The binder covers a patch of the CobQ/CobB/MinD/ParA nucleotide binding domain-containing protein from Actinomycetes, where an acidic helix lies beside a strand, neighbouring loops and the end of another helix.

Target sequence: MLTSIAFANLKPGTGKTTTAVLTAYALYLRGWPVTLADCDPAGSALAWSDEVGGFPFDVVGLPTKDAGRRLPKIARDTIAVADTPQAEDHGAIVRSVLREVDETTITVAPSTIEIERTSGIADLLEEVAEVRRAPGRVAVLLNRVVGSARSGRDAREALVGLGYEVLGPEIPRREVYALAYGAVPRIAPGDPFDLLAEAYLKRAGLPMTGPAEVSA

The starting binder is a 124-residue nanobody (VHH): QVQLVESGGGLVQAGGSLRLSCAASERLSYGYRMGWFRQAPGKEREFVAAIRELGGKTDYADSVKGRFTISRDNNKNTISLQMNSLKPEDTAVYYCAAGRSRRDPYVPENYEHWGQGTQVTVSS

Co-folded model of the target and the binder:
């Protein structure tokens, strides 16, 4: 794997699957080879790919407790993007993926209740850290940010105060993202997901443009 | 190798305050905690306080609860110990330590990295 990114949370409702798919697309559109691993038994990312006649990169179902062990072989020579199930319901799958990936991103909406819910995923991440050879990277992605700068800034400050690194890019609440499932993703240069892909490439020490340059 | 460097020790009168700081040479992983131990002459090293790198959960020895506050500053590589209402019994060398967050925080052997220590002396 060139690098690997998993999207995780404890409970549903944070837009994790949409974020994983659109991030994979943004990386692909920058010319990187991508593998999207659907580790959720619900299979939403795989079903989305089928609905549109296949994404232009590999999409593989891995809803198993050995997903992390299998991921390096399946995603060889690509950027792996993993969509994990809710840790509350499928902890064995989530632990398996998070033991393997270089980057874990926690998707969080900017609310007090969502910030409080991060304690459960923090406990799981500490458990995983006991068995990893290398610590890996962990960051929060603020998702569904509403136009009030105060709520987003307050959430960022609270998460930093809890010890989280918070990614610079934020994903705004937009109808295009809410309606994205089942359609071909469209990501222009400068889109929030294009900026997010850039952040991941910088964090991994990879070029902003991949070897198989793809026009946006 | 992570290196820990304490600062802020000194002499203070009983009832006074001191603030200790500990800087780590590099960012610790999310599976770690940083904390403080102390050792008075002729006694064993004892736990004072600790804070996890992720989630901000703290632990305190009963003898310092309500008087001492551990915190992490914004640079993430530094912790502080605010010591208020100091007593002569708080006189000790204070050591910064870092270890795995899922190990018992009270046990010195669970900490992998140690500072050189800073002297705190509380006079009556």
């Amino acid at each position: 794997m060139l690098t690997s990114i998993a999207f995780a949370n404890l409970k549903p409702g944070t837009g994790k699957t949409t974020t994983a798919v659109l991030t994979a697309y943004a990386l692909y559109l920058r010319g990187w080879p991508v593998t999207l691993a659907d580790c959720d038994p619900a299979g939403s990312a795989l079903a989305w790919s089928d609905e549109v006649g296949g994404f232009p990169f590999d999409v593989v179902g891995l809803p198993t407790k050995d997903a992390g062990r299998r991921l390096p072989k399946i995603a060889r020579d690509t950027i792996a993007v993993a969509d994990t199930p809710q840790a509350e319901d499928h902890g064995a799958i989530v632990r398996s993926v998070l033991r393997e990936v270089d980057e874990t991103t926690i998707t969080v909406a900017p609310s007090t209740i969502e910030i409080e819910r991060t304690s459960g995923i923090a406990d799981l991440l500490e458990e995983v850290a006991e068995v990893r050879r290398a610590p890996g990277r962990v960051a929060v992605l603020l998702n569904r940010v509403v136009g009030s700068a105060r709520s987003g800034r307050d959430a960022r400050e609270a998460l930093v105060g809890l010890g989280y690194e918070v990614l610079g890019p934020e994903i705004p609440r937009r109808e295009v993202y809410a309606l994205a499932y089942g359609a071909v993703p469209r990501i222009a240069p400068g889109d929030p997901f294009d900026l997010l892909a850039e952040a991941y490439l910088k964090r991994a020490g990879l070029p902003m443009t991949g070897p198989a340059e793809v026009s946006a | 190798q992570v290196q820990l460097v304490e600062s802020g020790g000194g002499l203070v009168q009983a009832g006074g305050s001191l603030r200790l700081s500990c800087a780590a040479s590099e960012r610790l992983s999310y599976g770690y905690r940083m904390g403080w131990f102390r050792q008075a002459p002729g006694k064993e090293r004892e736990f004072v306080a600790a804070i996890r790198e992720l989630g901000g959960k703290t632990d305190y020895a009963d003898s310092v609860k309500g008087r001492f506050t551990i915190s992490r500053d914004n640079n993430k590589n530094t912790i502080s110990l605010q010591m208020n209402s100091l007593k002569p019994e708080d006189t000790a060398v204070y050591y910064c330590a870092a270890g795995r967050s899922r190990r018992d925080p009270y046990v010195p052997e669970n900490y992998e990295h140690w500072g050189q220590g800073t002297q705190v002396t509380v006079s009556s």

On the target, the acidic helix carries D123, E126, E127 and E130 among the apolar A122, L125 and A129. P135, G136, V138 and the stretch from G161 to Y164 complete the patch. Numbering is sequential along each chain, without an antibody scheme.

All structures and effects come from computed predictions of the interface, not from measurement. Each candidate adds mutations to the template, meaning the best binder so far.

## Candidate 1: G56T and S101E

When introduced into the starting binder, G56T in CDR2 and S101E in CDR3 impair predicted binding. They add a branched side chain and a negative charge, but neither design is placed reliably on the target, so contacts cannot explain the result.

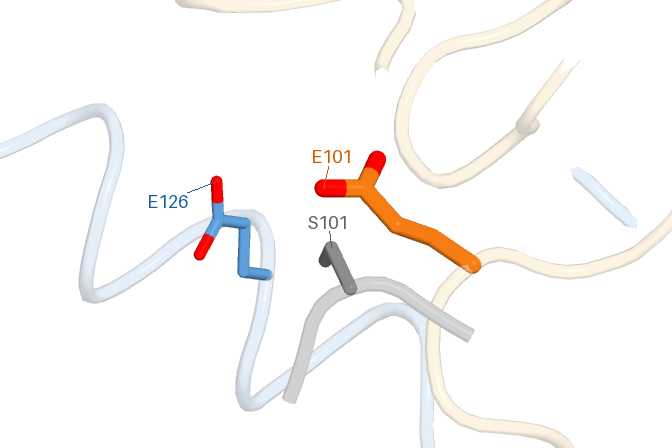
S101E is shown near target E126, with the old side chain in gray, the new one in orange and the target residue in blue. These views use one predicted model apiece and draw its polar contacts as dashes; the discussion ignores those that don't recur across predictions.

## Candidate 2: Y30G and R102F

The Y30G/R102F variant is predicted to engage the target less strongly than the template does. CDR1 loses an aromatic ring, while CDR3 gains one in place of a positive charge. With both complexes uncertain, the cause stays open.

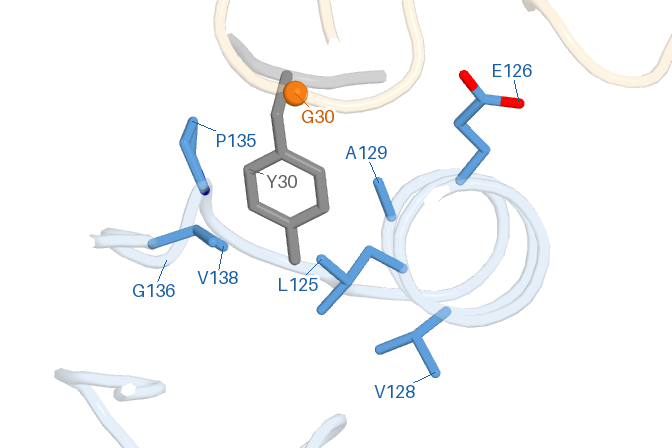
Y30G is shown with target residues including L125, A129, P135 and V138.

## Candidate 3: S29A and Y30Q

In the S29A/Y30Q variant, the modelled association with the target is weaker than in the template. CDR1 gives up a serine hydroxyl and trades its tyrosine at position 30 for a flexible amide. Again, there are no dependable contacts to compare.

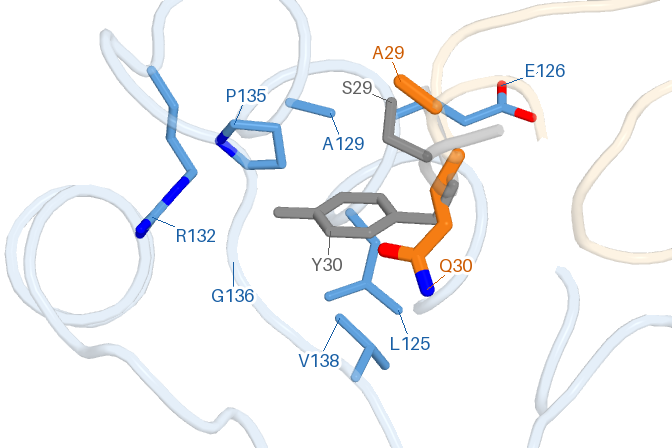
Y30Q and S29A appear with target L125, A129, R132 and P135.

## Candidate 4: G56D and R102E

With G56D and R102E, predicted recognition of the target is poorer than the template's. Both mutations make the binder more negative, which may be unfavorable near an acidic helix, although neither design has a trustworthy placement to support that inference.

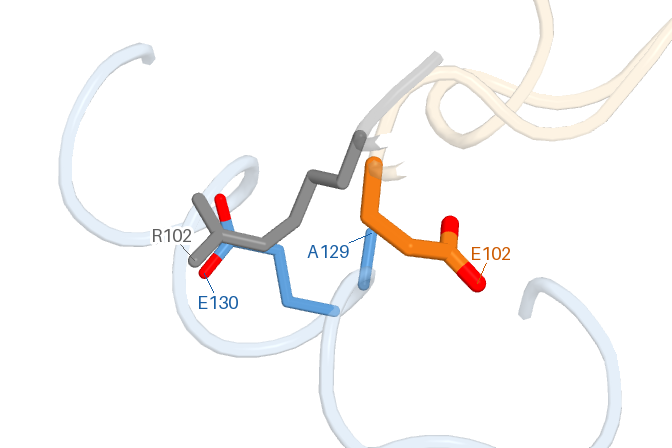
R102E is shown near target A129 and E130, with the old binder laid onto the new pose.

## Candidate 5: G31R and K57R

Introducing G31R and K57R improves predicted binding. The previously uncertain complex now has a well-defined arrangement. In CDR1, R31 hydrogen-bonds to the backbone of target A129 and R132 and rests against P135. In CDR2, R57 lies against target A122 and forms salt bridges with D123 and E126.

Arginine plausibly suits both sites because its guanidinium group can pair with carbonyls as well as carboxylates, but the individual contributions are not separated. Both mutations enter the template.

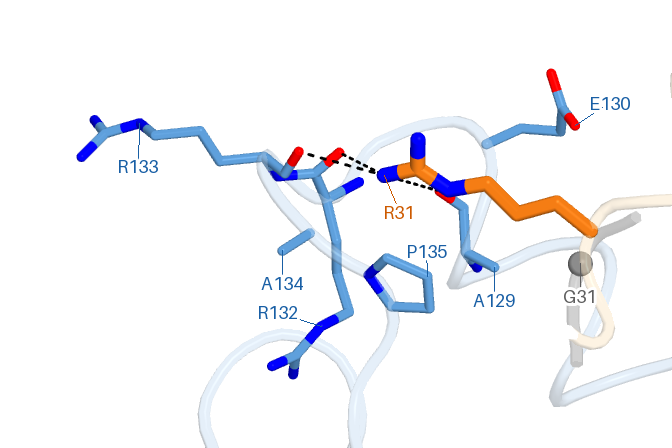
G31R appears with target A129, E130 and R132 through P135.

## Candidate 6: G56M and R100S

The G56M/R100S variant is expected to engage the target far less strongly than the template. In the template, binder G56 makes a backbone-to-backbone hydrogen bond with target L162, and binder R100 forms a salt bridge with target E130. The variant has no reliable placement. Methionine may crowd the close approach of the backbones, though this pair cannot distinguish that from the loss of charge.

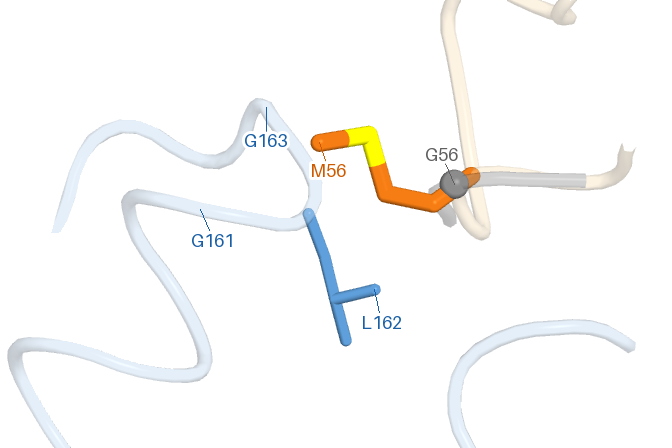
G56M is shown by target G161, L162 and G163, with the variant laid onto the template's pose.

## Candidate 7: R31G and E53Q

In the R31G/E53Q variant, computed binding is about as strong as in the template. Binder G31 only grazes target A129, losing the arginine's hydrogen bonds, while Q53 stays as marginal to target L162 and G163 as E53 is.

Binder Y30 also loses its hold on target P135 and G136. Gains elsewhere may compensate, including a hydrogen bond from binder N74 to the backbone of target G163 and a salt bridge from binder R102 to target E130. The template is unchanged.

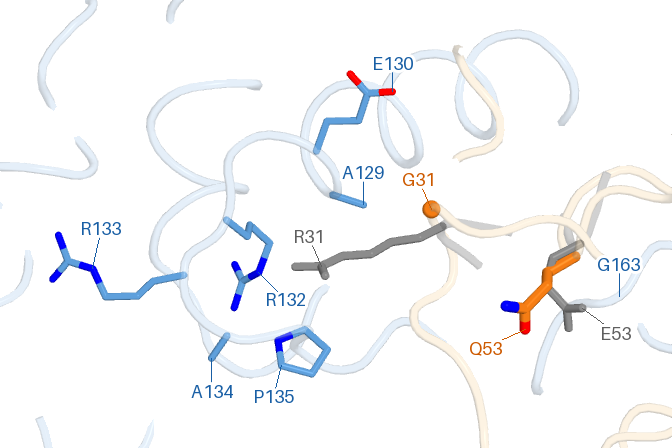
R31G and E53Q appear with target A129, R132, P135 and G163.

## Candidate 8: S29Y and R102M

With S29Y and R102M, predicted recognition is far poorer than the template's. Beforehand, binder S29 sits against target P135, and binder R102 lies along target E126, E127 and E130. Afterwards, the binder's position is uncertain. Tyrosine may be too bulky beside the proline, or methionine may suit the helix less well.

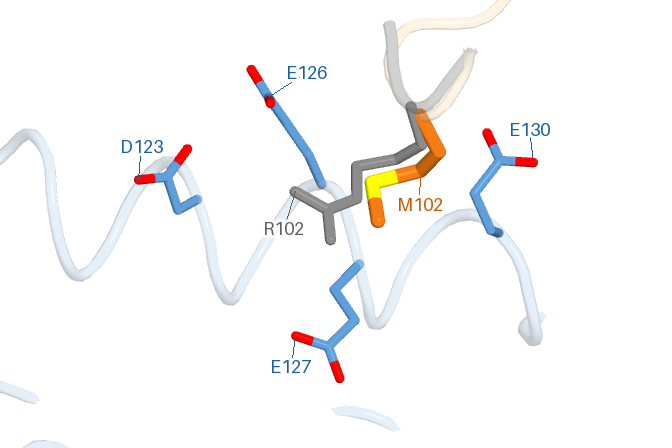
R102M is shown with target D123, E126, E127 and E130, the variant superposed on the template's pose.

## Candidate 9: Y30L and R102E

When introduced together, Y30L and R102E severely impair predicted binding. The template's Y30 nestles among target L125, A129, P135, G136 and V138 and hydrogen-bonds to the G136 backbone, which a leucine side chain cannot do. Glutamate at binder position 102 would face target E126, E127 and E130. Lost anchoring and charge repulsion are both plausible, but the variant yields no credible complex in which to check them.

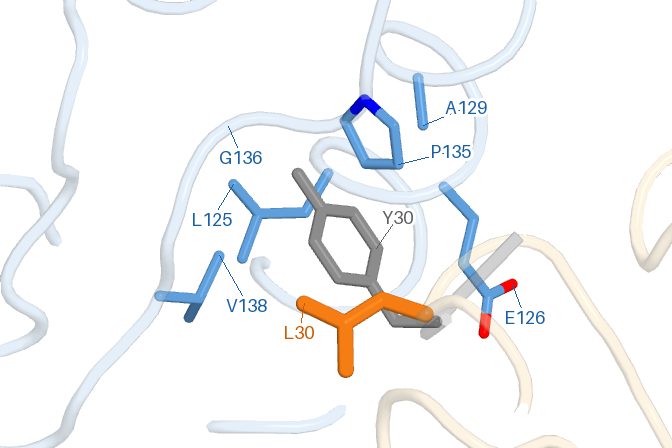
Y30L appears among target L125, A129, P135, G136 and V138, with the variant laid onto the template's pose.

## Candidate 10: E53L and S101A

The E53L/S101A variant is predicted to engage the target more strongly than the template. Binder A101 packs against target E126, which the serine only brushes. Binder L53 remains at the fringe of target L162 and G163, so any benefit there may come from removing a negative charge near an acidic surface.

Binder Y30 and R52 gain packing against target E126, and binder L54 against target A122, while binder R57 loses its A122 contact and E126 salt bridge. Both mutations are carried forward.

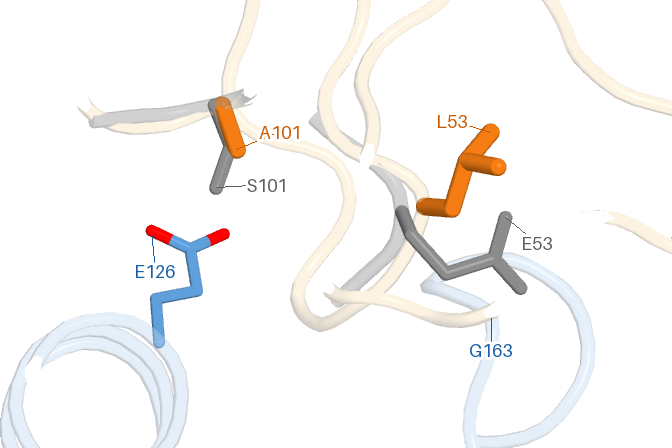
E53L and S101A are shown with target E126 and G163.

## Candidate 11: R31G and R102K

In the R31G/R102K variant, the modelled association is weaker than in the template. Binder position 31 again loses its hydrogen bonds to the target backbone, and binder K102 keeps target E126 and E130 but not E127. Binder Y30 loses contacts with target E126, P135 and G136, while binder R103 gains a salt bridge with target E130. Because R31G is tolerated in candidate 7, suspicion falls on the lysine, although the backgrounds differ.

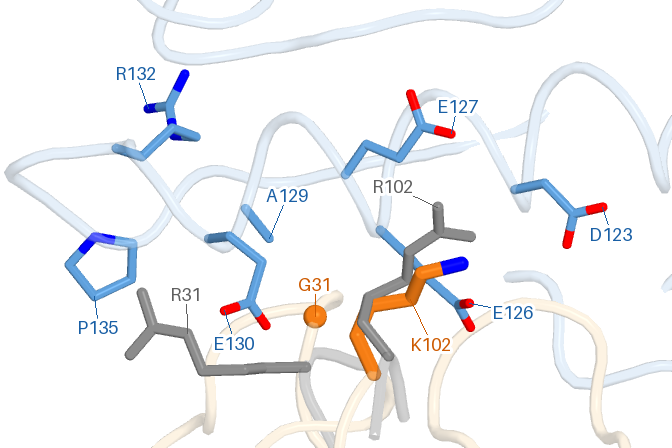
R102K and R31G appear with target E126, E127, A129, E130 and P135.

## Candidate 12: R52K and L53R

With R52K and L53R, computed recognition is far poorer than the template's. Binder R52 forms salt bridges with target D123 and E126, whereas K52 retains only E126. Binder R53, like the leucine, hardly reaches the target.

Binder Y30 also comes away from target L125, E126 and A129, and new hydrogen bonds from binder R72 to the backbone of target G161 and L162 apparently do not compensate. Arginine's broad head at position 52 may span the acids better than lysine can, though R52K is not tested alone.

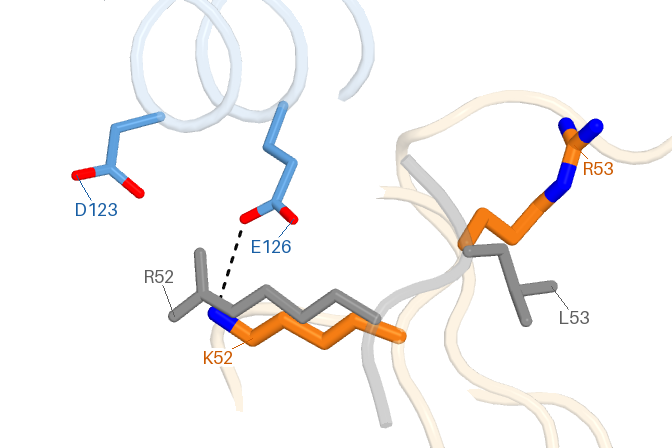
R52K and L53R are shown with target D123 and E126.

## Candidate 13: R31L and R100S

Introducing R31L and R100S greatly impairs predicted binding. Leucine cannot reproduce the hydrogen bonds from binder R31 to target A129 and R132, and serine cannot keep binder R100's salt bridge with target E130. No dependable arrangement remains. Removing both positive charges at once may cost too much attraction to this acidic surface.

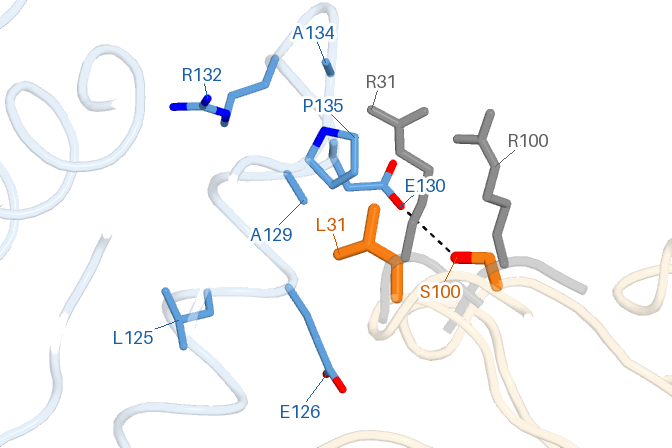
R31L and R100S appear with target A129, E130, R132 and P135.

## Candidate 14: G56A and R102F

The G56A/R102F variant is expected to engage the target more strongly than the template. Binder A56 keeps the backbone hydrogen bond with target L162 and adds packing against that residue, suggesting room for a methyl group. Binder F102 covers target E126, E127 and E130 as the arginine does, probably using the glutamates' hydrocarbon stems.

Binder R103 gains a salt bridge with target E130, while binder Y30 loses packing against target E126 and A129. Both mutations join the template. In hindsight, Y30G may be the liability in candidate 2, which also contains R102F.

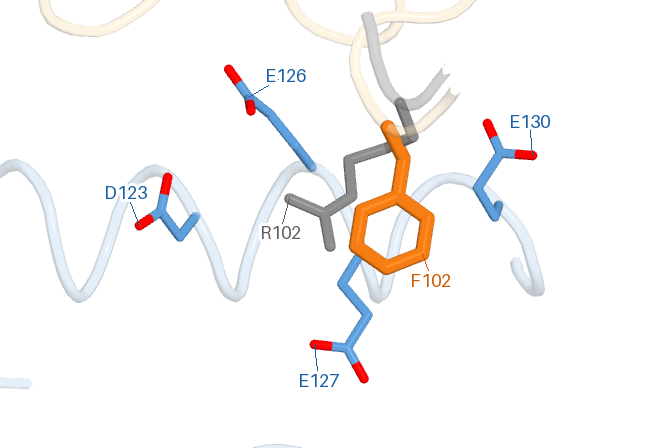
R102F is shown with target D123, E126, E127 and E130.

## Candidate 15: L53Y and A56L

In the L53Y/A56L variant, predicted binding is weaker than in the template. The binder shifts on the target. Its position 53, previously peripheral, now contacts target A129 and makes a backbone hydrogen bond to E126. Binder L56 gives up the bond to target L162 for one to E126, and lies against A122, L125, E126, G163 and Y164.

Meanwhile, binder Y30 loses its grip on target L125, G136 and V138. The larger side chains seem to gain their contacts by displacing a more favorable arrangement.

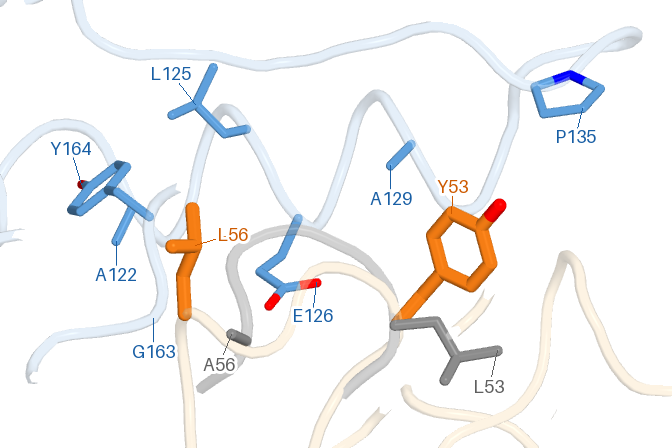
A56L and L53Y appear with target A122, L125, E126, A129 and Y164, the old binder laid onto the new pose.

## Candidate 16: Y30M and A56K

With Y30M and A56K, modelled recognition is far poorer than the template's. Methionine lacks the ring and hydroxyl available to binder Y30 at target L125, P135, G136 and V138. Lysine puts a long, charged chain where binder A56 fits closely against target L162. Either could explain why the variant cannot be placed with confidence.

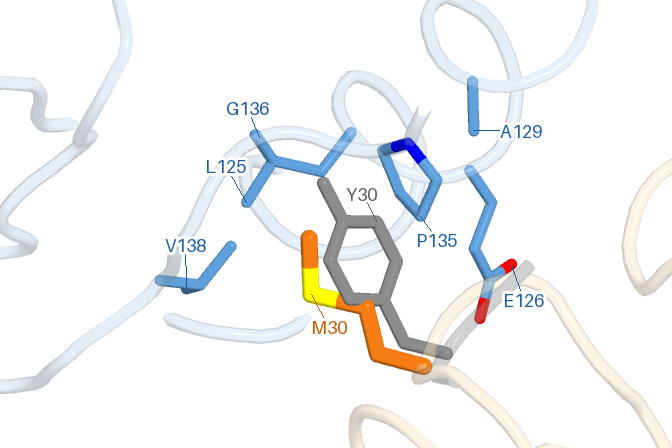
Y30M is shown among target L125, P135, G136 and V138, with the variant superposed on the template's pose.

## Candidate 17: R100S and Y106S

When introduced into the template, R100S and Y106S improve predicted binding. Binder S100 hydrogen-bonds to target E130, replacing the arginine's packing and salt bridge. Binder position 106 has no persistent target contact before or after, and binder R31 loses its hydrogen bonds to the target backbone.

These contacts do not explain the gain. They do suggest that the setbacks with R100S in candidates 6 and 13 depend on the partner mutations or the earlier templates. Both mutations are kept.

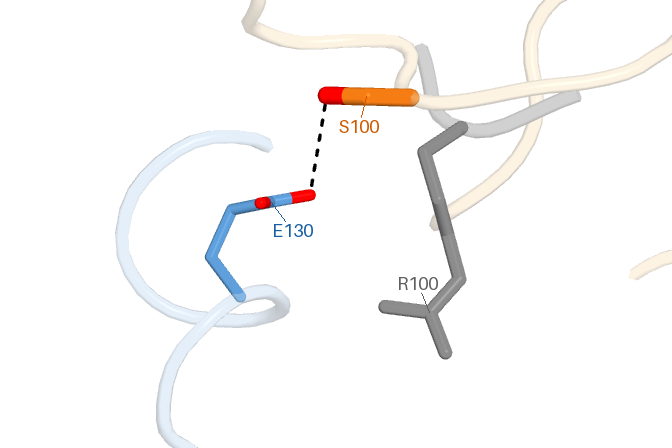
R100S is shown with target E130.

## The resulting binder

Candidate 17 is the best design overall, with far better predicted binding than the start and a confidently modelled interface. It carries G31R, E53L, G56A, K57R, R100S, S101A, R102F and Y106S.

Final sequence: QVQLVESGGGLVQAGGSLRLSCAASERLSYRYRMGWFRQAPGKEREFVAAIRLLGARTDYADSVKGRFTISRDNNKNTISLQMNSLKPEDTAVYYCAAGSAFRDPSVPENYEHWGQGTQVTVSS

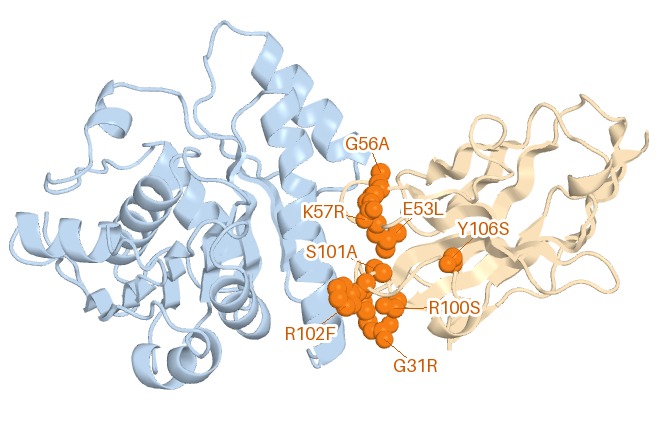
The whole final complex has the target in pale blue, the binder in pale orange and the side chains that differ from the start as orange spheres.

## What this target wants

The predictions favor a binder that pairs with the helix's acids while covering the apolar surface beside them. Because all mutations come in pairs, preferences at single positions are inferences.

In CDR1, they favor tyrosine at position 30, packed against target L125, P135 and V138 and hydrogen-bonded to the G136 backbone. Every candidate that replaces it fares worse. Binder R31 rests on target A129, but its hydrogen bonds appear dispensable.

In CDR2, they favor arginine at 52 to bridge target D123 and E126, and an apolar L54 against target A122, L125 and Y164. Small residues at binder positions 55 and 56 allow backbone pairing with target L162, while framework K76 hydrogen-bonds to the backbone of target G163.

In CDR3, they favor a small A101 on target E126 and a broad side chain such as F102 across target E127 and E130. Binder S100 and R103 supply polar partners for E130.

The predictions argue against adding acidic residues opposite the helix, placing anything larger than alanine at binder position 56, or gaining new contacts at the price of dislodging binder Y30.